# One nanobody, one mixed patch: reading a PepSY domain surface

How do you hold a protein surface that can't decide whether it is oily or polar? The target here is a PepSY domain-containing protein from Elstera. The site combines a helix offering valine, methionine, lysine and glutamate with a strand offering glutamine, isoleucine and valine, and loops fill in around them. A binder has to bury the greasy parts without stranding the polar and charged ones.

The binder is a nanobody, altered by a few swaps at a time. Each mutant is compared with the baseline, meaning the best design so far. The structures are models, and the direction of every binding change was computed, not confirmed by experiment.

Target sequence: MLRFASAALALTLIAGGASAATLCKPAATPVSEDSVREMLTGKGYKDLKFGKDDGCMEAKGHNAAGKRVEIYIDPANGQIVKVKGE

Starting nanobody: QVQLQESGGGLVQAGGSLRLSCAASGNISSINSMGWYRQAPGKEREFVAGIVGGVTFYADSVKGRFTISRDNAKNTVYLQMNSLKPEDTAVYYCAASDYRRGRRYWGQGTQVTVSS

Predicted starting complex, target first:
Amino acid sequence: MLRFASAALALTLIAGGASAATLCKPAATPVSEDSVREMLTGKGYKDLKFGKDDGCMEAKGHNAAGKRVEIYIDPANGQIVKVKGE
Amino acid sequence: QVQLQESGGGLVQAGGSLRLSCAASGNISSINSMGWYRQAPGKEREFVAGIVGGVTFYADSVKGRFTISRDNAKNTVYLQMNSLKPEDTAVYYCAASDYRRGRRYWGQGTQVTVSS
């Protein structure tokens, strides 16, 4: 009887679910939103709203052609890792 | 191909300064960022400083002490390292990135040793 409750002890060592890979590794000290905004506006992106997604800094806005985009930035170094909508 | 040539490493006393250089050559027209990483013995390689789209980024541990700059005419980035500490001792690697091709290029590394 109690051994089935102990089987919950094997518990959660199915690490795959708990440690599912994210696109970015979260940074303890992420790069500043202002620096990333400056970089993205210099590339022609506009109407930028910032959030977090998939361990990344995420910027939503429009590209120079006016298409809606979602931009994923590595919070450790400010590099663009993915762009959706282009 | 992109080739990265580092120079400027060496031995320096704590509190001293060094300037690293990295010249890029080859097929560099698509490179969108350049920067510096470092790896101390027994540690993972870590970001130090970078220029992405003309904007500078710094690891927190080096802010106020290190300055990255770029000479676009020479396709060269520089890392001015001031107020050096023994904990800055590492192999410093130049990196260049082309996110459209999904490629990153590395230099061979240059040793920086800061003695107390």

Residues are counted straight along each chain, not by an antibody numbering scheme. In the starting model, binder F57 in CDR2 sits among target V31, S35, V36, N77 and G78. Nearby, binder V55 meets target S35, E38 and M39, while V52 meets M39 and Q79. Binder S33 (CDR1), S97 and R104 (both CDR3) all hydrogen-bond to target Q79. From the framework, Y37 hydrogen-bonds to target N77, F47 packs against N77, and D60 rests on T29.

## F57->Y, S97->R, Y99->M

Can F57->Y, S97->R and Y99->M together be regarded as beneficial for engaging the target? No, the trio is predicted to be strongly detrimental, so the baseline stands. F57 fills the greasy CDR2 contact, S97 hydrogen-bonds to target Q79, and Y99 only grazes I80. The mutant has no reliable modelled placement, so its new contacts are unknown. One plausible factor is R97, which puts bulk and charge where a small serine had fitted.

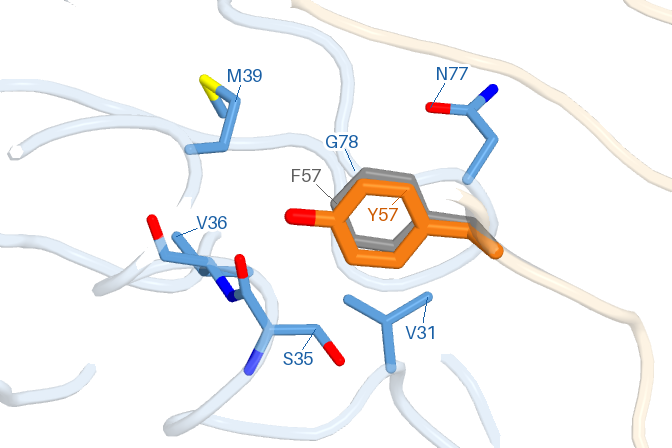
Binder F57->Y near target V31, S35, V36, M39, N77 and G78, with the old side chain gray, the new one orange and the target blue. Throughout, dashed lines are the polar contacts of just the one model drawn; some don't hold up in repeat predictions, and the text doesn't count them.

## F57->V, Y99->F

What is the expected binding outcome of F57->V with Y99->F? Probably much diminished binding, and the baseline is kept. V57 is smaller than F57 and has no aromatic ring, so it likely fills less of the space beside target V31, V36 and G78. F99 keeps the ring but loses the hydroxyl, at a position that had only a light touch on I80. The model gives no trustworthy pose, so the two effects can't be separated.

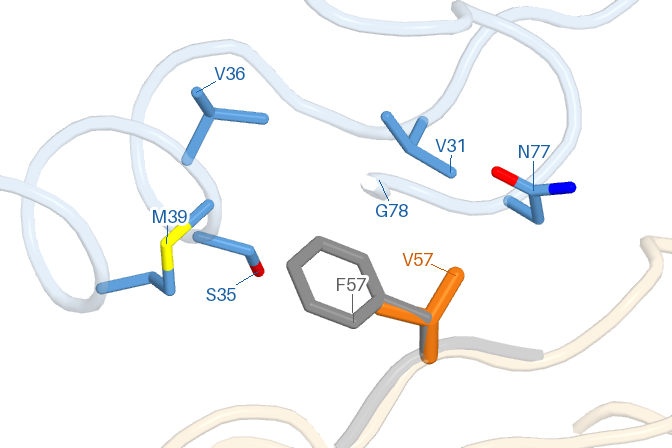
Binder F57->V, laid onto the earlier pose, near target V31, S35, V36, M39, N77 and G78.

## V55->S, Y99->W

Do V55->S and Y99->W leave the binding affinity intact? No, predicted affinity drops sharply, and neither swap is carried forward. V55 had been packing against target S35, E38 and M39. Serine is smaller and more polar, so it probably gives M39 a poorer partner. W99 enlarges the ring facing I80, but with no dependable pose, its share of the loss is unknown.

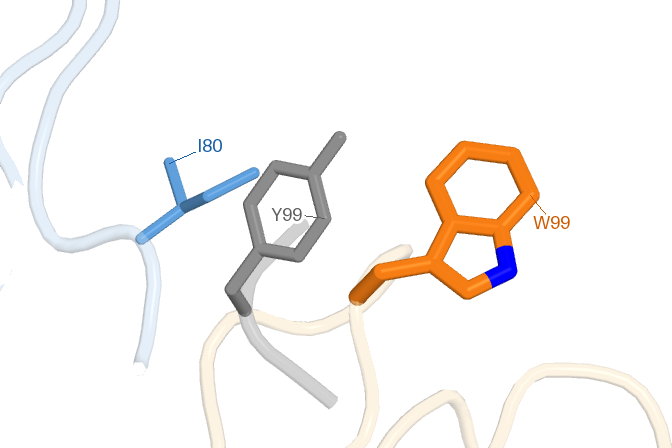
Binder Y99->W, laid onto the earlier pose, with target I80.

## S33->A, V52->E, G53->Y

What is the expected affinity change for the S33->A, V52->E, G53->Y mutant? A decrease, by prediction, so the baseline remains. S33 had a hydrogen bond to target Q79, which the alanine side chain cannot make. V52 had packed on M39 and Q79, and G53 had only brushed M39. The new side chains bring charge and bulk, but their contacts can't be read with confidence. The lost S33 hydrogen bond is a reasonable suspect, not a proven one.

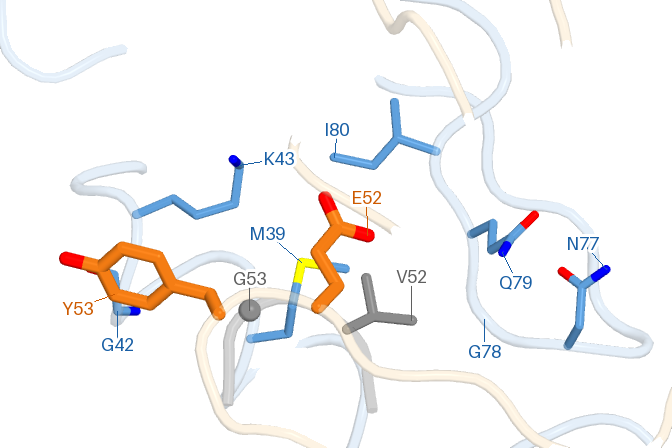
Binder V52->E and G53->Y near target M39, G42, K43, N77, G78, Q79 and I80.

## N32->S, V52->N, R104->K

I hope you don't mind my asking, but do N32->S, V52->N and R104->K reduce how well the binder holds onto the target? No, the predicted hold becomes firmer, and all three swaps join the baseline. N52 still packs on target M39 and now hydrogen-bonds to K43, a contact V52 did not have. K104 keeps the hydrogen bond to Q79 that R104 made, and S32 adds a faint touch on K43. The polar N52 probably suits this lysine better than valine did, though the three swaps arrived together.

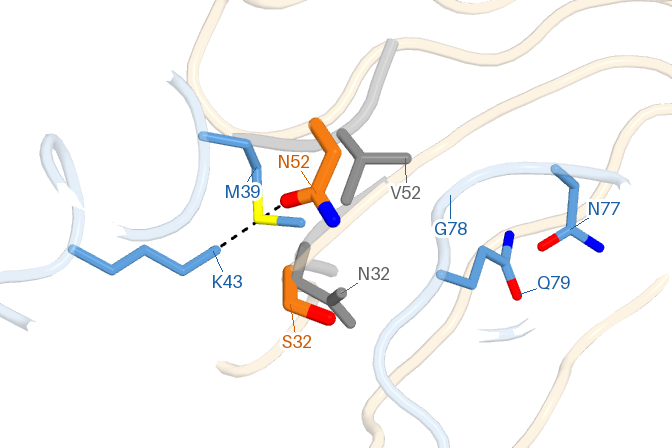
Binder V52->N and N32->S near target M39, K43, N77, G78 and Q79.

## Y99->I, K104->F

What consequence do Y99->I and K104->F have for binding? It is predicted to become weaker, so the baseline is unchanged. In that baseline, Y99 packs on target I80 and V83, and K104 hydrogen-bonds to Q79. In the mutant the whole pose shifts: I99 packs on I80 and V81, while F104 packs on Q79. S97 gains packing on Q79, but the S33 hydrogen bond to Q79 and the R100 salt bridge with E86 disappear. Trading polar contacts for greasy ones likely costs more than it returns.

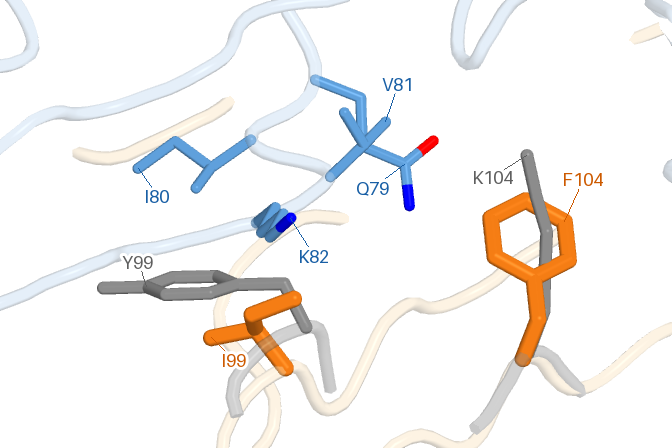
Binder Y99->I and K104->F near target Q79, I80, V81 and K82, with the old binder laid onto the new pose.

## V55->T, F57->T, Y99->L

Can V55->T, F57->T and Y99->L be regarded as beneficial for engaging the target? No, they are predicted to be strongly detrimental together, and the baseline holds. V55 and F57 supply much of the CDR2 packing, against target V31, S35, E38, M39, N77 and G78. Two threonines make that surface more polar and remove a ring, which probably weakens the packing. L99 also gives up an aromatic side chain. No reliable pose emerges to divide the blame.

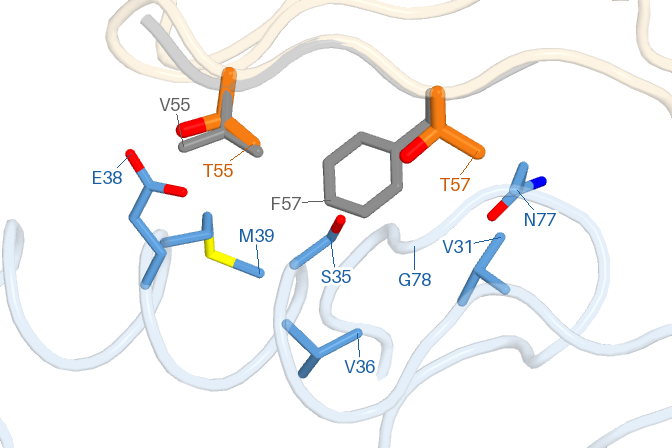
Binder F57->T and V55->T, laid onto the earlier pose, near target V31, S35, V36, E38, M39, N77 and G78.

## S30->G, N52->D

What is the expected binding outcome of S30->G with N52->D? Probably much improved binding, and both swaps enter the baseline. D52 keeps its packing on target M39 and turns the hydrogen bond to K43 into a salt bridge. Opposite charges meeting here offer a natural explanation. Position 30 has no steady target contact before or after, and binder R100 also gains a hydrogen bond to target Y45, so D52 can't claim all the credit.

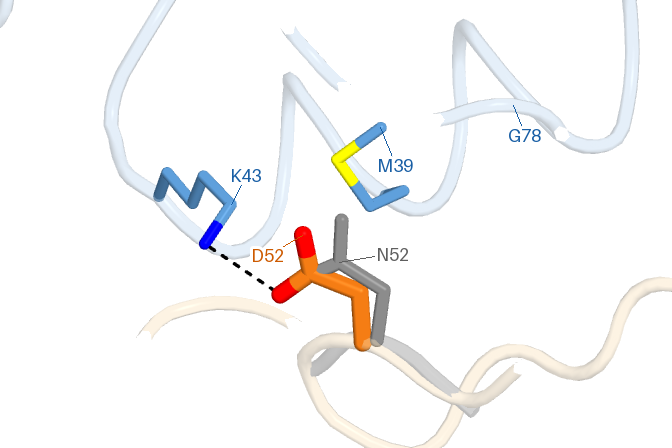
Binder N52->D near target M39, K43 and G78.

## S32->E, R100->N, K104->L

Do S32->E, R100->N and K104->L leave the binding affinity intact? No, predicted affinity drops sharply, and the baseline stays put. R100 had a hydrogen bond to target Y45 and a salt bridge with E86; N100 has no steady contact. L104 likewise loses the hydrogen bond to Q79. E32 only skims K43, despite its opposite charge. Y99 gains packing on K82 and a side-chain hydrogen bond to the backbone of V83, which apparently doesn't compensate for the lost polar contacts.

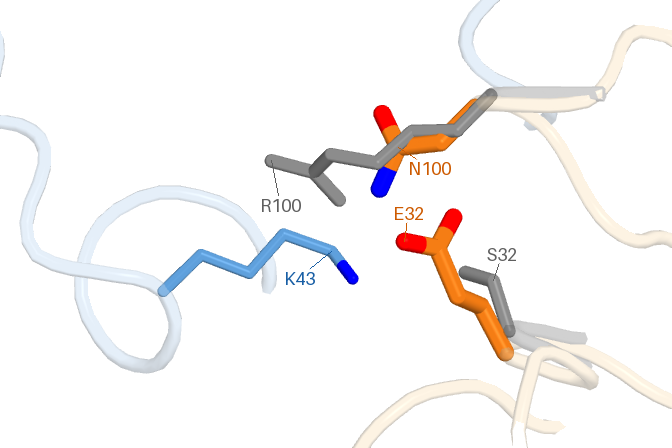
Binder R100->N and S32->E near target K43, with the old binder laid onto the new pose.

## D52->T, Y99->R, K104->R

What is the expected affinity change for the D52->T, Y99->R, K104->R mutant? A large decrease, by prediction, so none of it is kept. Threonine has no charge with which to maintain the D52 salt bridge to target K43, a likely contributor. R99 replaces an aromatic that had packed on I80 and V83. R104 restores the starting residue, which once hydrogen-bonded to Q79, but here the modelled pose is too uncertain to show whether it does so again.

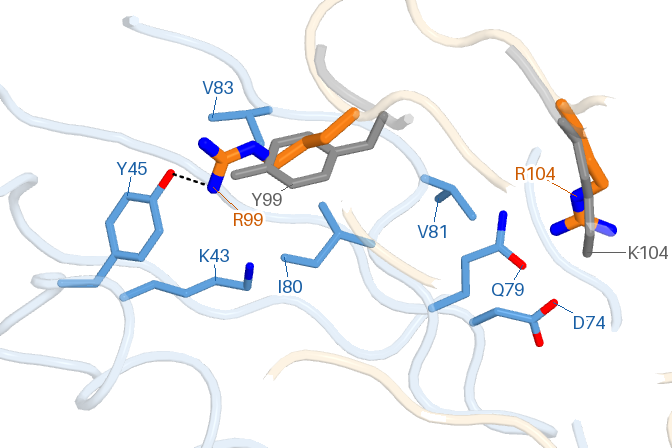
Binder Y99->R and K104->R near target K43, Y45, D74, Q79, I80, V81 and V83.

## S33->R, F57->L, R100->E

I hope you don't mind my asking, but do S33->R, F57->L and R100->E reduce how well the binder holds onto the target? Yes, the predicted hold is greatly reduced, and the baseline continues. R100 had been paired with target E86, so E100 would set two negative charges near each other. L57 is greasy but lacks the ring of F57, and R33 is far bulkier than the serine lightly touching Q79. Without a confident pose, the charge clash remains an inference.

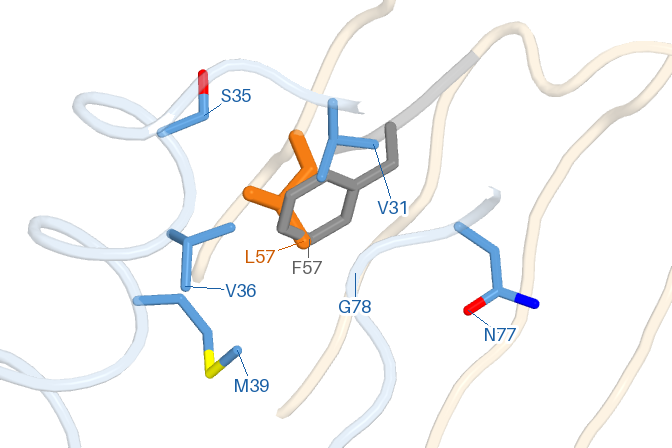
Binder F57->L near target V31, S35, V36, M39, N77 and G78.

## F57->W, S97->K

What consequence do F57->W and S97->K have for binding? It is predicted to become much weaker, leaving the baseline as it was. W57 stays aromatic but is larger than F57, which already packs on target V31, S35, M39, N77 and G78. It may simply be too big for the space. K97 also replaces a small residue against Q79 with a long, charged one, and no settled pose tells the two apart.

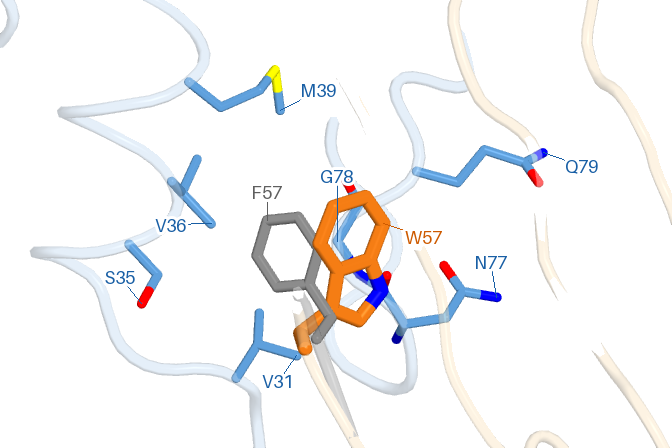
Binder F57->W, laid onto the earlier pose, near target V31, S35, V36, M39, N77, G78 and Q79.

## R100->K, R103->I

Can R100->K and R103->I be regarded as beneficial for engaging the target? Yes, the pair is predicted to be beneficial, and both swaps are carried forward. Oddly, K100 only lightly touches target Y45 and E86, where R100 had a hydrogen bond and a salt bridge. Position 103 has no steady contact either way. Meanwhile, Y99 gains packing on K43 and a hydrogen bond to Y45, which may offset the loss. The contacts don't fully explain the gain.

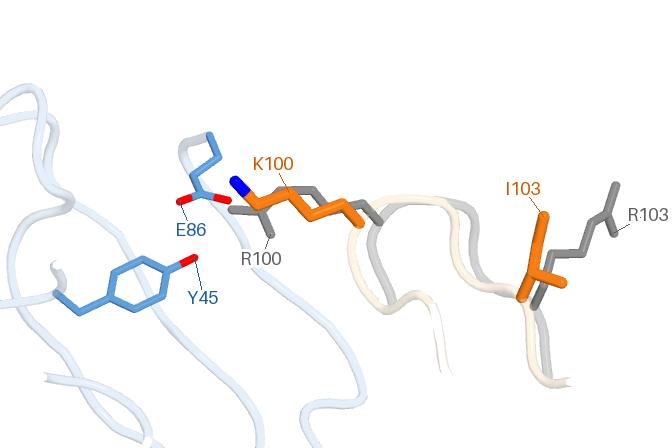
Binder R100->K and R103->I near target Y45 and E86.

## F57->Y, S97->Y

What is the expected binding outcome of F57->Y with S97->Y? Probably much diminished binding, so the baseline is retained. Y57 keeps the ring but adds a polar hydroxyl to a largely greasy contact. Y97 puts a large aromatic where S97 had hydrogen-bonded to target Q79, and crowding is a fair guess. The model doesn't place the mutant well enough to test it.

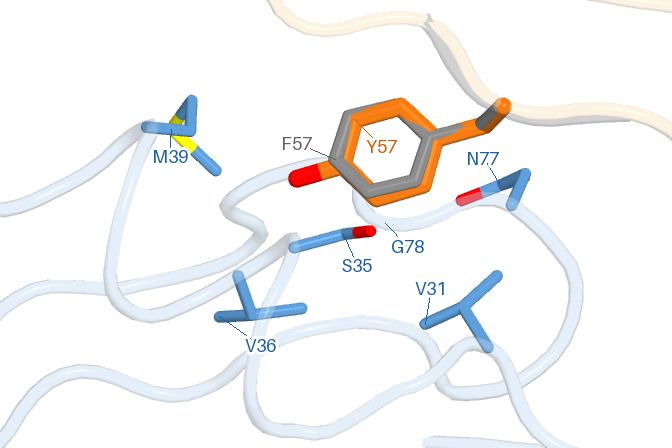
Binder F57->Y, laid onto the earlier pose, near target V31, S35, V36, M39, N77 and G78.

## V55->N, F57->T

Do V55->N and F57->T leave the binding affinity intact? No, predicted affinity falls sharply, and the baseline survives. Both swaps put polar side chains where V55 and F57 had packed around target M39 and its neighbors. That loss of greasy surface probably hurts, though the pose is unreliable and the swaps were not tested apart.

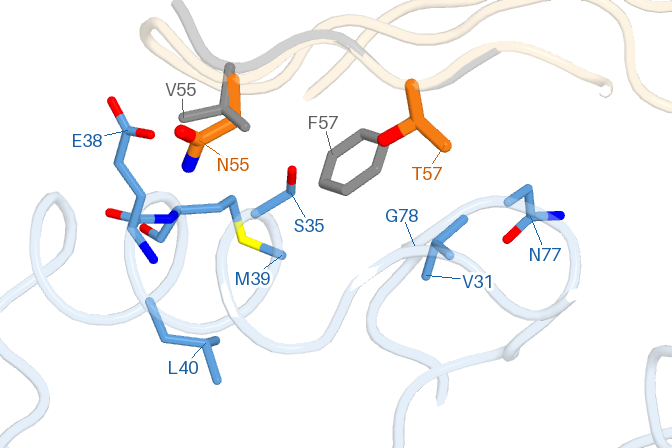
Binder F57->T and V55->N, laid onto the earlier pose, near target V31, S35, E38, M39, L40, N77 and G78.

## D52->M, F57->I, K100->E

What is the expected affinity change for the D52->M, F57->I, K100->E mutant? A large decrease, by prediction, and the baseline is not replaced. M52 cannot form the salt bridge D52 had with target K43, and E100 brings negative charge towards E86. Both changes run against the local charges, a likely handicap. I57 is greasy but not aromatic. With no dependable pose, the three can't be ranked.

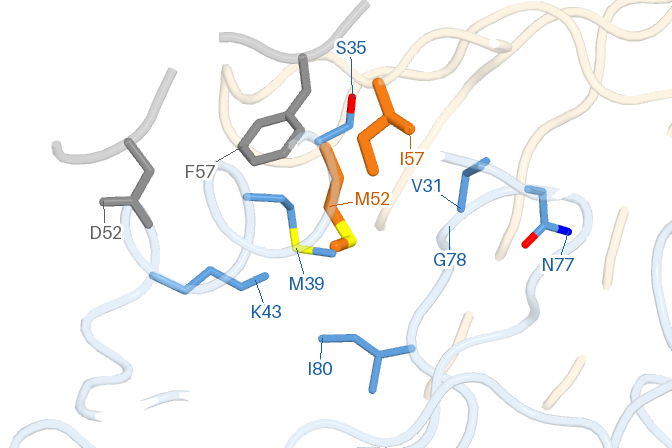
Binder F57->I and D52->M near target V31, S35, M39, K43, N77, G78 and I80.

## What this target wants from a binder

The best design overall is the baseline set by R100->K and R103->I, which also carries S30->G, N32->S, V52->D and R104->K relative to the start. It is predicted to bind far better than the starting nanobody.

Final nanobody: QVQLQESGGGLVQAGGSLRLSCAASGNISGISSMGWYRQAPGKEREFVAGIDGGVTFYADSVKGRFTISRDNAKNTVYLQMNSLKPEDTAVYYCAASDYKRGIKYWGQGTQVTVSS

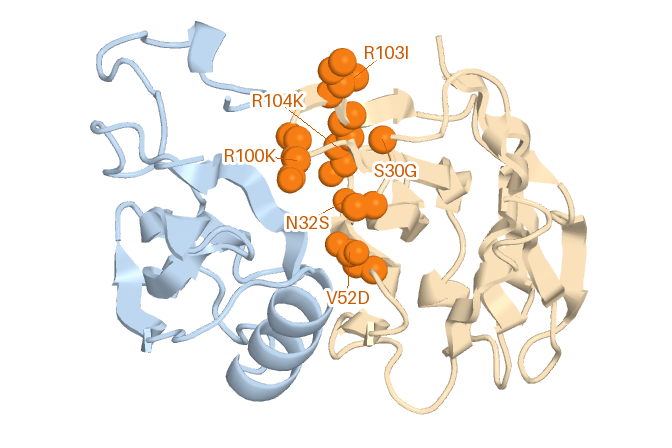
The whole final complex, with the target pale blue, the binder pale orange and the side chains that differ from the start as orange spheres.

The predictions favor a greasy CDR2 core with a charged neighbor. Position 57 looks best as phenylalanine: tyrosine, tryptophan, leucine, isoleucine, valine and threonine all appeared in mutants predicted to be far worse, though always with companions. Position 55 seems to want valine against target M39, since serine, threonine and asparagine fared badly in similar company. At position 52, asparagine and then aspartate came with gains, and aspartate pairs with target K43. Glutamate there came in a losing trio, so acidity alone is no guarantee.

Around target Q79, the predictions favor small serines at 33 and 97 and a lysine at 104, all able to hydrogen-bond. Bulky or charged replacements at 97 are best avoided, as are greasy ones at 104. Keep tyrosine at 99, where it packs on K43, I80 and V83 and hydrogen-bonds to Y45; none of its replacements came with a gain. Position 100 sits near target E86, so a positive side chain is the sensible choice and glutamate a poor one. Lysine came with a gain there, but alongside R103->I, so its own share remains open.

The framework contacts from Y37, F47 and D60 were never varied, so they are worth keeping but remain untested.